# Reshaping a minibinder against ABC-three component system middle component 6

The starting design is a 93-residue helical minibinder, and its target is ABC-three component system middle component 6, from Actinomycetes. Every structure and binding outcome here is a computed prediction, with no measurement behind it.

Target sequence: MRLMLLPTEEIDADQALLSVGATLISLLEAPATVSDLWERFRQHTRRTGCHARVTFDWFALALSMLFTLQVVRWNDDQELERCHAPA

Starting design: MEEFKRRARKALEYLGDYIYEALKAQVRVAEEFMGEEFERMSDEEAERELEELLDEIDRVIEEAEERGLDKLFARAYVAYYLGRVIVILRRLQ

Backbone model:
Amino acid sequence: MRLMLLPTEEIDADQALLSVGATLISLLEAPATVSDLWERFRQHTRRTGCHARVTFDWFALALSMLFTLQVVRWNDDQELERCHAPA
Amino acid sequence: MEEFKRRARKALEYLGDYIYEALKAQVRVAEEFMGEEFERMSDEEAERELEELLDEIDRVIEEAEERGLDKLFARAYVAYYLGRVIVILRRLQ
Repeated sequence: MRLMLLPTEEIDADQALLSVGATLISLLEAPATVSDLWERFRQHTRRTGCHARVTFDWFALALSMLFTLQVVRWNDDQELERCHAPA
Repeated sequence: MEEFKRRARKALEYLGDYIYEALKAQVRVAEEFMGEEFERMSDEEAERELEELLDEIDRVIEEAEERGLDKLFARAYVAYYLGRVIVILRRLQ
């Protein structure tokens, strides 16, 4: 399987990953399971054309990034939710 | 088998304490969306997949150390790959 996680330059991949992550945060105004968030993201990309070729692997990686940035957490119902947003 | 476990432990040490929640998330993602595929793999297919995943982890860590890749991104990549490594290793045991 060819993965696009580090396609040519890590800087380009990092910028794409940040963009996917920002979209995921916007989709977490309400908590979501991983499956719910993935479906919200797929519908978002269909509606807007943004991230049109983002695979599930990119989604999972962006989610990993959101946890490492401490902007997402697990709640008591095993759903993903935004951490306290700055501002 | 023991070599795969050694490499996985080294990757876990690279992650450090603060991204444990990220690793838990990636293990759950791998179990929920890929668990059936991993269970169907032959042992030979699983070992080949482990080698590929661990090679990617090694590559990410090397890039971070040589080229100054931001450690937050490097650790996100490692957690992503390592979640899959953990699920496959559990199946092979």

The binder rests mainly on its second and fourth helices. From helix 2, Val29 and Phe33 meet the target's Val34 and Phe56, Ala25 lies against its Phe67 and Trp74, and Gln26 hydrogen-bonds to the backbone of its Ala60. From helix 4, Phe73, Tyr77 and Tyr80 cover a hydrophobic stretch that includes the target's Leu18, Leu61 and Met65. The binder's Arg67 and Arg84 form salt bridges with the target's Glu9 and Asp57, respectively.

Each mutant is built on the running best, which is at first the starting design. All changes are in the binder.

## 1. Tyr81→Phe

Tyr81, in helix 4, lies against the target's Leu3 and Leu5. The substitution is predicted to be roughly neutral for affinity, and is not kept. Phe81 finds no steady contact, and the binder's Tyr77 loses the target's Leu6, so this packing on the N-terminal loop seems to count for little.

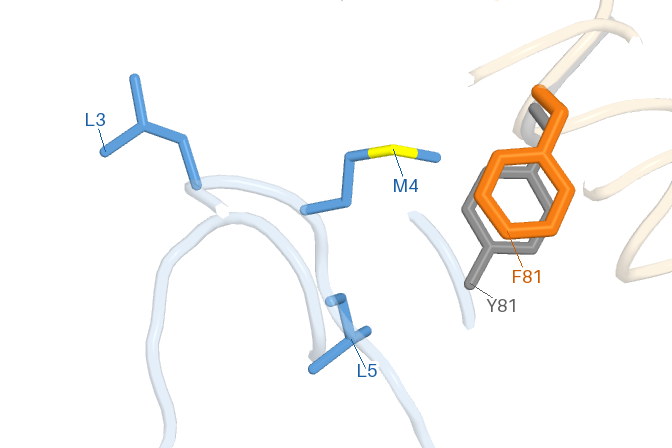
Tyr81→Phe beside the target's Leu3, Met4 and Leu5, with the old side chain gray, the new one orange and target residues blue. Here and below, any dashes link polar atoms that lie close in one sampled model; some don't hold up in repeat predictions, and the text doesn't count them.

## 2. Arg67→His

Arg67, in helix 3, pairs with the target's Glu9. With histidine there, the modelled binder performs like the running best, which stays. His67 makes no lasting contact. The salt bridge appears dispensable, as ion pairs open to water often are.

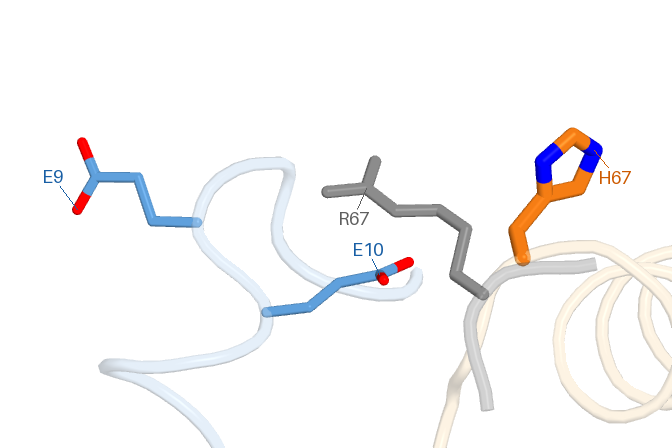
Arg67→His with the target's Glu9 and Glu10.

## 3. Glu21→Gln, Lys24→Arg, Val29→Leu and Leu72→Arg

In helix 2, Glu21 touches the target's Phe67, Lys24 has no steady partner, and Val29 meets its Val34 and Phe56. In helix 4, Leu72 rests on the target's Leu69. Predicted affinity rises, and this mutant becomes the running best.

Leu29 extends its reach to the target's Phe59 and Ala60. Gln21 and Arg24 both lie against the target's Trp74, with Gln21 adding a backbone hydrogen bond, and Arg72 gains a backbone hydrogen bond to its Thr68. Fuller hydrophobic packing and better coverage of the indole are plausible reasons, but no single change can take the credit.

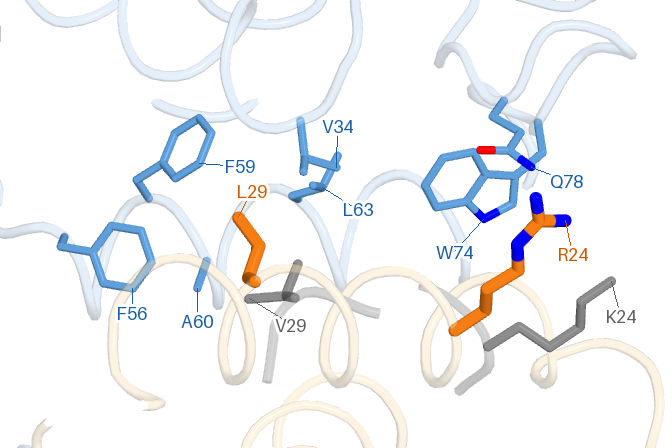
Val29→Leu and Lys24→Arg with the target's Val34, Phe56, Phe59, Ala60 and Trp74.

## 4. Arg24→Val, Gln26→Ser, Phe33→Leu and Phe73→Met

On the target, Arg24 covers Trp74, Gln26 bonds to the Ala60 backbone, Phe33 meets Ser35, Trp38 and Phe56, and Phe73 meets Asp14, Leu18 and Met65. Computed affinity decreases sharply, and the mutant is dropped. It has no reliable docked position. Shortening two side chains and removing two rings probably takes away too much interface at once.

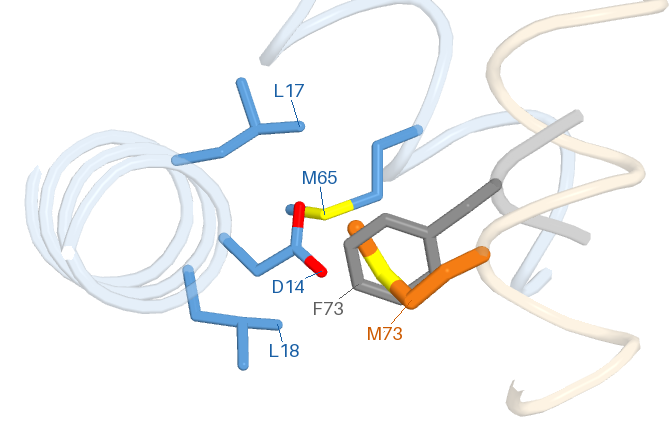
Phe73→Met with the target's Asp14, Leu17, Leu18 and Met65.

## 5. Arg28→His and Tyr80→Trp

Arg28 only grazes the target's Val34, Trp74 and Gln78, while Tyr80 hydrogen-bonds to its Asp57 and lies over Ala60 and Leu61. Predicted engagement of the target wanes, so neither change is kept.

His28 settles on the target's Val34. Trp80 also reaches the target's Leu3, and bonds to the backbone of its Asp57. Losing the tyrosine hydroxyl's bond may be the cost, though the change at 28 could equally be responsible.

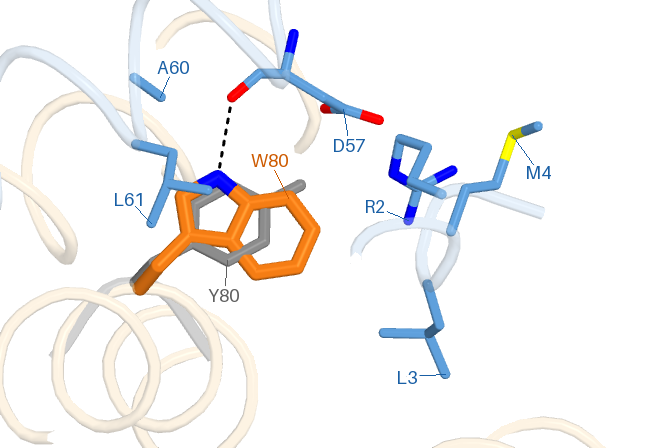
Tyr80→Trp with the target's Leu3, Asp57, Ala60 and Leu61.

## 6. Glu56→Ala

Glu56, in helix 3, just brushes the target's Leu6. The substitution enhances predicted affinity and is carried forward. Ala56 has no steady contact, so the gain is not from new packing. Alanine favors a helix, and removing a carboxylate beside a hydrophobic loop may also help.

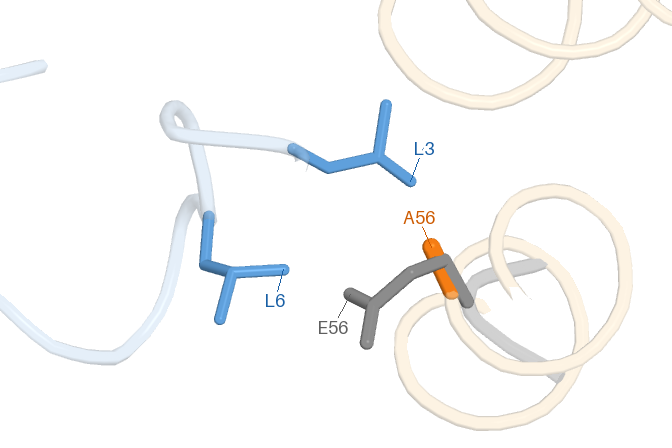
Glu56→Ala with the target's Leu3 and Leu6.

## 7. Ala22→Arg, Leu29→Asp, Glu52→Asp and Leu53→Trp

Ala22 sits against the target's Phe67, and Leu29 fills the patch around its Phe56 and Phe59. In helix 3, Glu52 skims the target's Met1 and Arg2, and Leu53 has no steady partner. In the model this binder falls far short of the running best and is discarded. No dependable complex emerges. Burying a charge at 29 is the obvious suspect, though a long arginine at 22 could also crowd the interface.

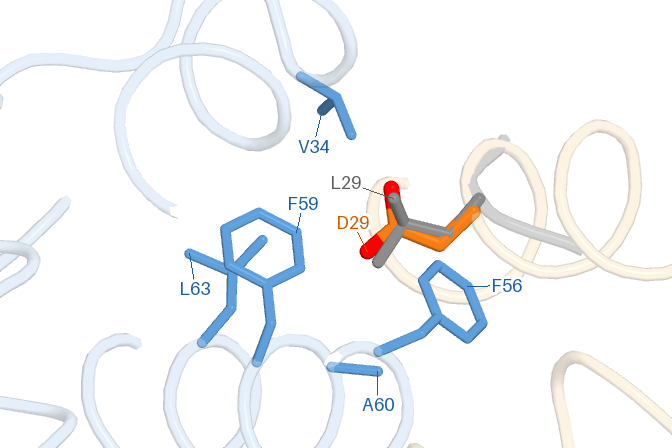
Leu29→Asp, laid onto the earlier design's pose, with the target's Val34, Phe56, Phe59 and Ala60.

## 8. Tyr18→Arg and Glu52→Leu

Tyr18, in helix 2, leans on the target's Gln70, and Glu52 is marginally in touch with its Met1 and Arg2. Predicted affinity falls, and the running best stands. Arg18 holds no contact, while Leu52 lies against the target's Arg2. Either the lost ring or the lost negative charge near that arginine could account for the drop.

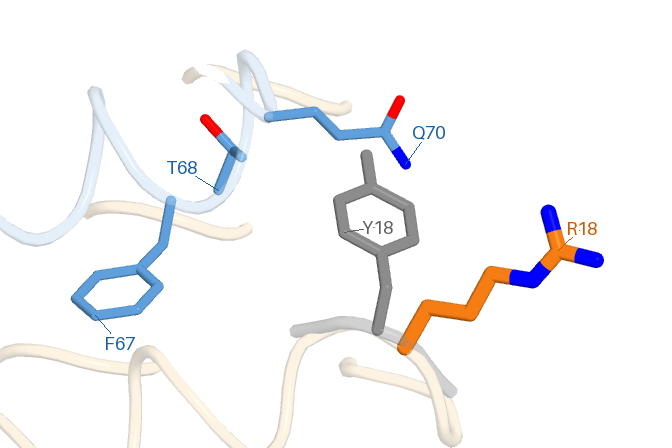
Tyr18→Arg with the target's Phe67, Thr68 and Gln70.

## 9. Ile19→Gly

Ile19, in helix 2, presses on the target's Thr68. Computed affinity increases, and the glycine joins the running best. Gly19 hardly reaches that threonine, but the binder's Arg72 now packs against it, and Ala22 gains the target's Ser64. Glycine usually costs helix stability, so the likely benefit is room: the branched isoleucine may have held the surfaces apart.

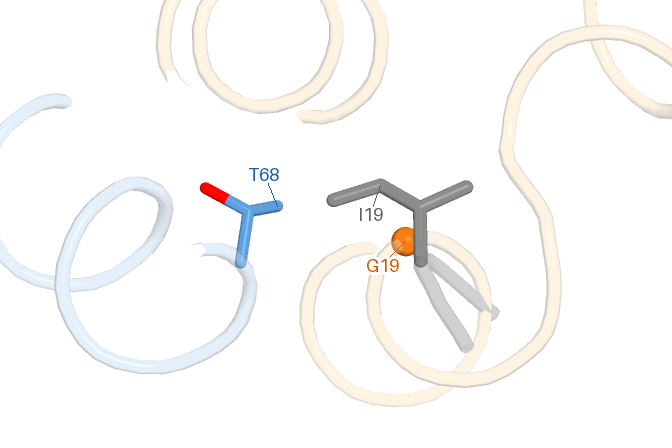
Ile19→Gly with the target's Thr68.

## 10. Gly19→His, Gln21→Gly, Phe33→Trp and Ala76→Gln

On the target, Gly19 is close to Thr68, Gln21 engages Phe67 and Trp74, and Phe33 meets Trp38 and Phe56. Ala76, in helix 4, fits against the target's Ser64 and Met65, with a backbone hydrogen bond to the serine. Modelled engagement weakens greatly, and the mutant is set aside. Its placement on the target is uncertain. Added bulk at 19 and 76, where the chains run close, is a reasonable but unisolated explanation.

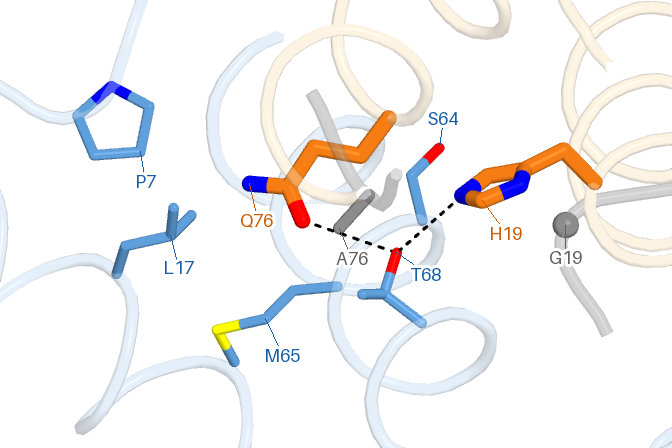
Ala76→Gln and Gly19→His with the target's Ser64, Met65 and Thr68.

## 11. Ala25→Leu, Arg72→Val, Ala76→Tyr and Arg84→Val

On the target, Ala25 touches Phe67 and Trp74, Arg72 lies along Thr68 and Leu69, Ala76 meets Ser64 and Met65, and Arg84 pairs with Asp57. These substitutions greatly reduce predicted affinity and are not kept. Again there is no trustworthy pose. Enlarging two closely fitted alanines probably prevents the helices from seating, and the salt bridge is necessarily lost too.

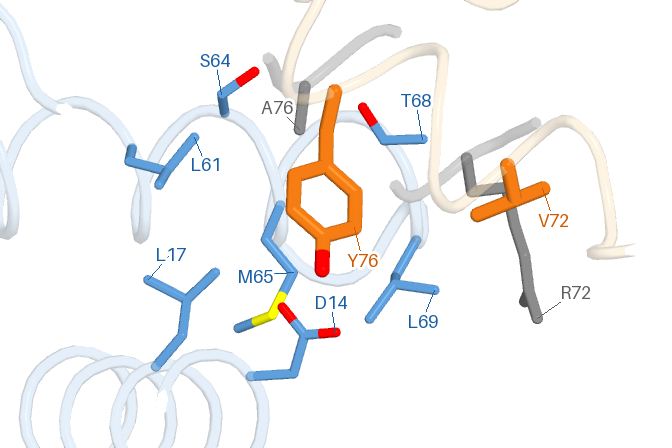
Ala76→Tyr and Arg72→Val with the target's Leu61, Ser64, Met65, Thr68 and Leu69.

## 12. Phe33→Tyr and Leu53→Tyr

Phe33 rests on the target's Trp38 and Phe56, and Leu53 by now touches its Met4. The mutant is predicted to outperform the running best, and replaces it.

Tyr33 keeps the same aromatic partners, while Tyr53 lies against the target's Leu3. The binder's Glu37 gains a salt bridge to the target's Arg53 and Tyr77 regains its Leu6, although Glu32 loses a hydrogen bond to its Ser35. The gain may come from this broader resettling, and cannot be assigned to either tyrosine.

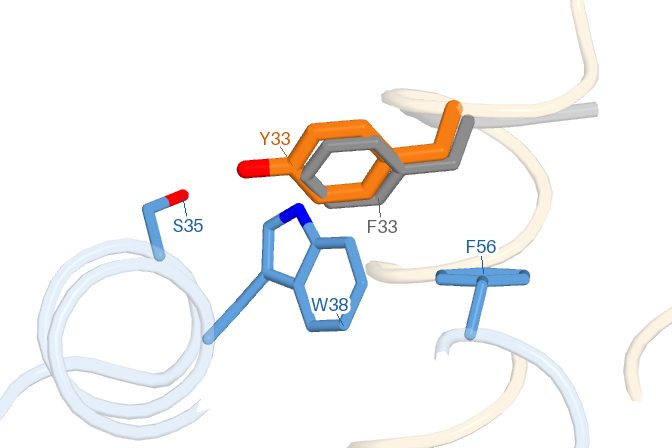
Phe33→Tyr with the target's Ser35, Trp38 and Phe56.

## 13. Arg59→Asn and Ala79→Asn

Arg59, in helix 3, has no steady target contact, and Ala79, in helix 4, only just reaches the target's Ser64. Predicted affinity falls steeply, so both changes are dropped.

Asn59 stays out of contact, and Asn79 hydrogen-bonds to that serine. Other hydrogen bonds appear, but the binder's Ala22, Arg72 and Tyr77 lose packing on the target's Ser64, Thr68 and Leu6, respectively. Asn79 may wedge the surfaces apart, and asparagine is also a poor helix former at either site.

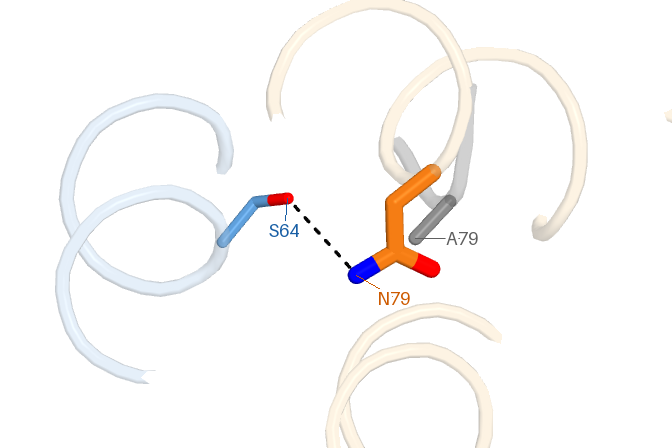
Ala79→Asn with the target's Ser64.

## 14. Gln21→Ser and Arg72→Glu

Gln21 packs against the target's Phe67 and Trp74, and Arg72 against its Thr68 and Leu69. Computed affinity is roughly maintained, and the running best is unchanged. Packing on the tryptophan and leucine goes, but both backbone hydrogen bonds survive. That may be why even a charge reversal at 72 is tolerated.

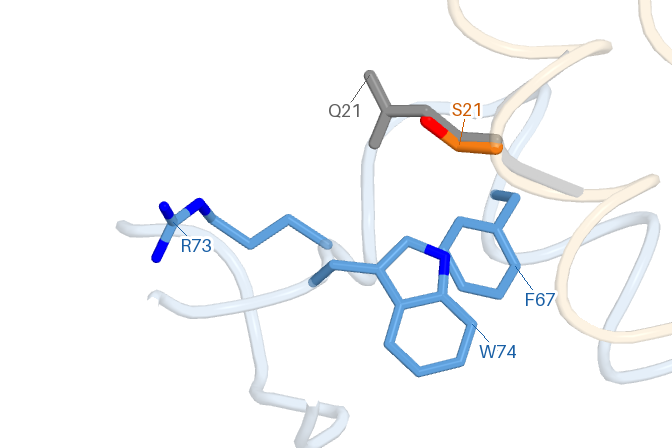
Gln21→Ser with the target's Phe67, Arg73 and Trp74.

## 15. Arg59→Glu and Arg75→Glu

Arg59 has no steady partner, and Arg75, in helix 4, skirts the target's Ser64 and Thr68. Predicted engagement persists essentially unchanged, and neither glutamate is kept. Glu59 stays clear of the target, while Glu75 settles on its Thr68. Charge seems to matter little here, which hints that the loss in mutant 13 comes from asparagine itself or from position 79.

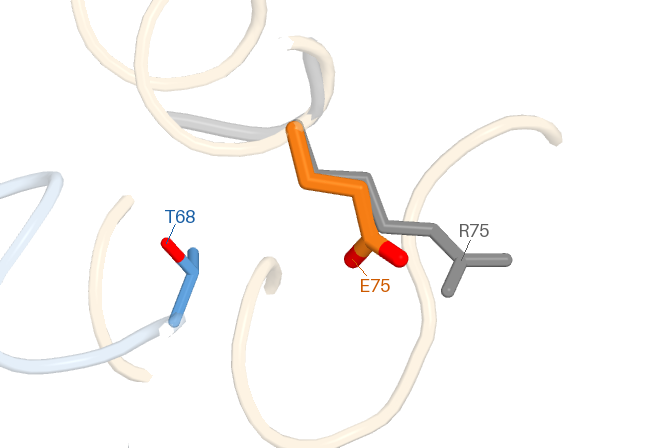
Arg75→Glu with the target's Thr68.

## 16. Arg24→Glu, Arg28→Ser, Leu29→Val and Tyr77→Ser

Both arginines now lie on the target's Trp74, with Arg28 also bonding to its Gln78. Leu29 fills the target's Phe56 patch, and Tyr77 covers its Leu5, Leu6 and Leu61. The substitutions sharply reduce predicted affinity and are discarded.

Glu24 still touches the tryptophan, but Ser28 loses contact and Val29 retains only the target's Phe56. Ser77 trades its packing for a hydrogen bond to the target's Met4 backbone, and the binder's Glu37 loses its salt bridge. The likely cause is cumulative loss of contact across both helices.

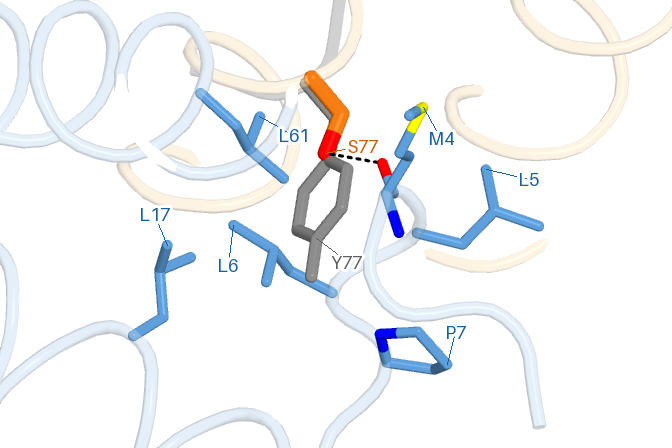
Tyr77→Ser with the target's Met4, Leu5, Leu6 and Leu61.

## 17. Gln26→Val

Gln26 lies against the target's Ala60 and Ser64 and hydrogen-bonds to the alanine's backbone. With valine, the modelled binder underperforms the running best, so glutamine stays. Val26 scarcely reaches either residue, and the binder's Ala76 loses its backbone bond to the serine. This single change suggests that the site needs glutamine's reach and its amide.

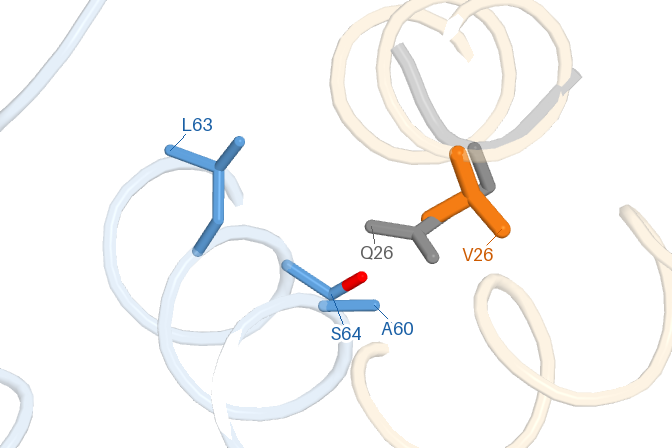
Gln26→Val with the target's Ala60, Leu63 and Ser64.

## 18. Tyr77→Lys

Tyr77 spans the target's Leu5, Leu6 and Leu61. Predicted affinity stays about level, and the tyrosine is retained. Lys77 only brushes the target's Asp14 and Leu61, so the ring seems less important than its packing suggests. The loss in mutant 16 may therefore owe more to helix 2, although serine is much shorter than lysine.

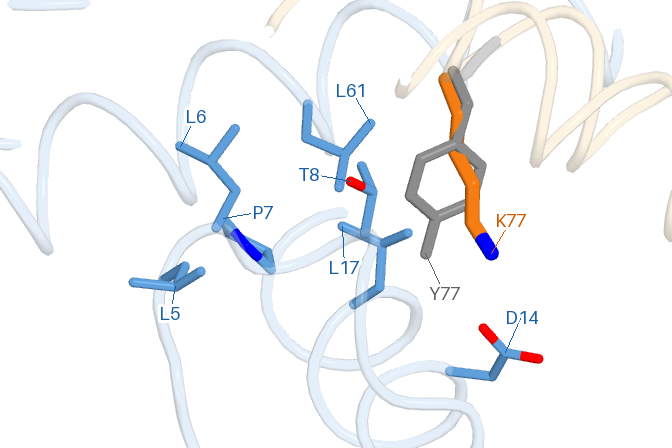
Tyr77→Lys with the target's Leu5, Leu6, Asp14 and Leu61.

## 19. Arg28→Ile, Phe38→Glu, Arg72→Leu and Tyr80→Trp

On the target, Arg28 engages Trp74 and Gln78, Arg72 meets Thr68 and Leu69, and Tyr80 bonds to Asp57. Phe38, in helix 2, has no steady partner. Computed affinity decreases, and the mutant is not kept.

Leu72 preserves the arginine's contacts and Glu38 makes none. Ile28 and Trp80 still pack, but neither forms a hydrogen bond, and the binder's Ala25, Met34 and Glu37 each lose a contact. Lost polar bonds may explain the result, as may a disturbed fold without Phe38. As in mutant 5, positions 28 and 80 change together and cannot be separated.

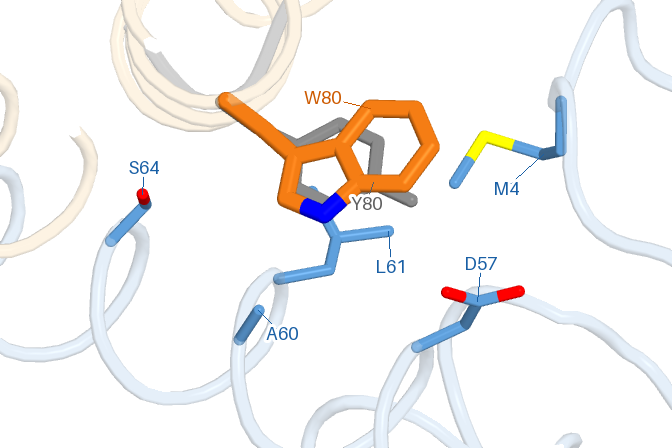
Tyr80→Trp with the target's Asp57, Ala60, Leu61 and Ser64.

## The resulting design

The best design overall is mutant 12, which carries Ile19→Gly, Glu21→Gln, Lys24→Arg, Val29→Leu, Phe33→Tyr, Leu53→Tyr, Glu56→Ala and Leu72→Arg. It is predicted to bind far better than the start, with a confidently modelled interface.

Final design: MEEFKRRARKALEYLGDYGYQALRAQVRLAEEYMGEEFERMSDEEAERELEEYLDAIDRVIEEAEERGLDKRFARAYVAYYLGRVIVILRRLQ

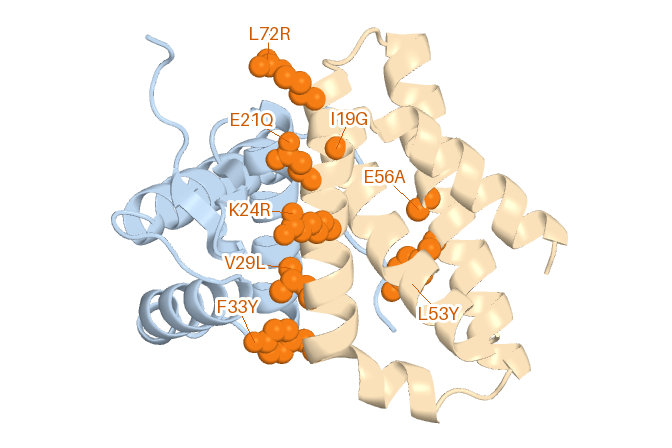
The whole final complex, with the target pale blue, the binder pale orange and side chains that differ from the start shown as orange spheres.

## What this target wants from a binder

The predictions favor a close fit of binder helices 2 and 4 around the target's helix from Phe56 to Leu69. On helix 2, that means leucine at 29 and an aromatic ring at 33 for the patch around the target's Phe56, glutamine at 26 to reach its Ala60 backbone, and long side chains at 24 and 28 over its Trp74. On helix 4, the favored design has Phe73 on the target's Leu18 and Met65, with Tyr80 and Arg84 bonding to its Asp57.

Small residues are favored where the chains approach closely: glycine at binder position 19 and alanine at 22, 25, 76 and 79. Alanine is also preferred to glutamate at 56. The evidence for 19, 26 and 56 comes from single changes, while the rest is inferred from contacts and combined mutants. Binder positions 21, 59, 67, 72, 75, 77 and 81 each accept at least one substitution with little predicted effect.

The models argue against bulk at the close-fitting positions, a charge in the hydrophobic patch at 29, and new hydrogen bonds gained at the expense of the surrounding packing.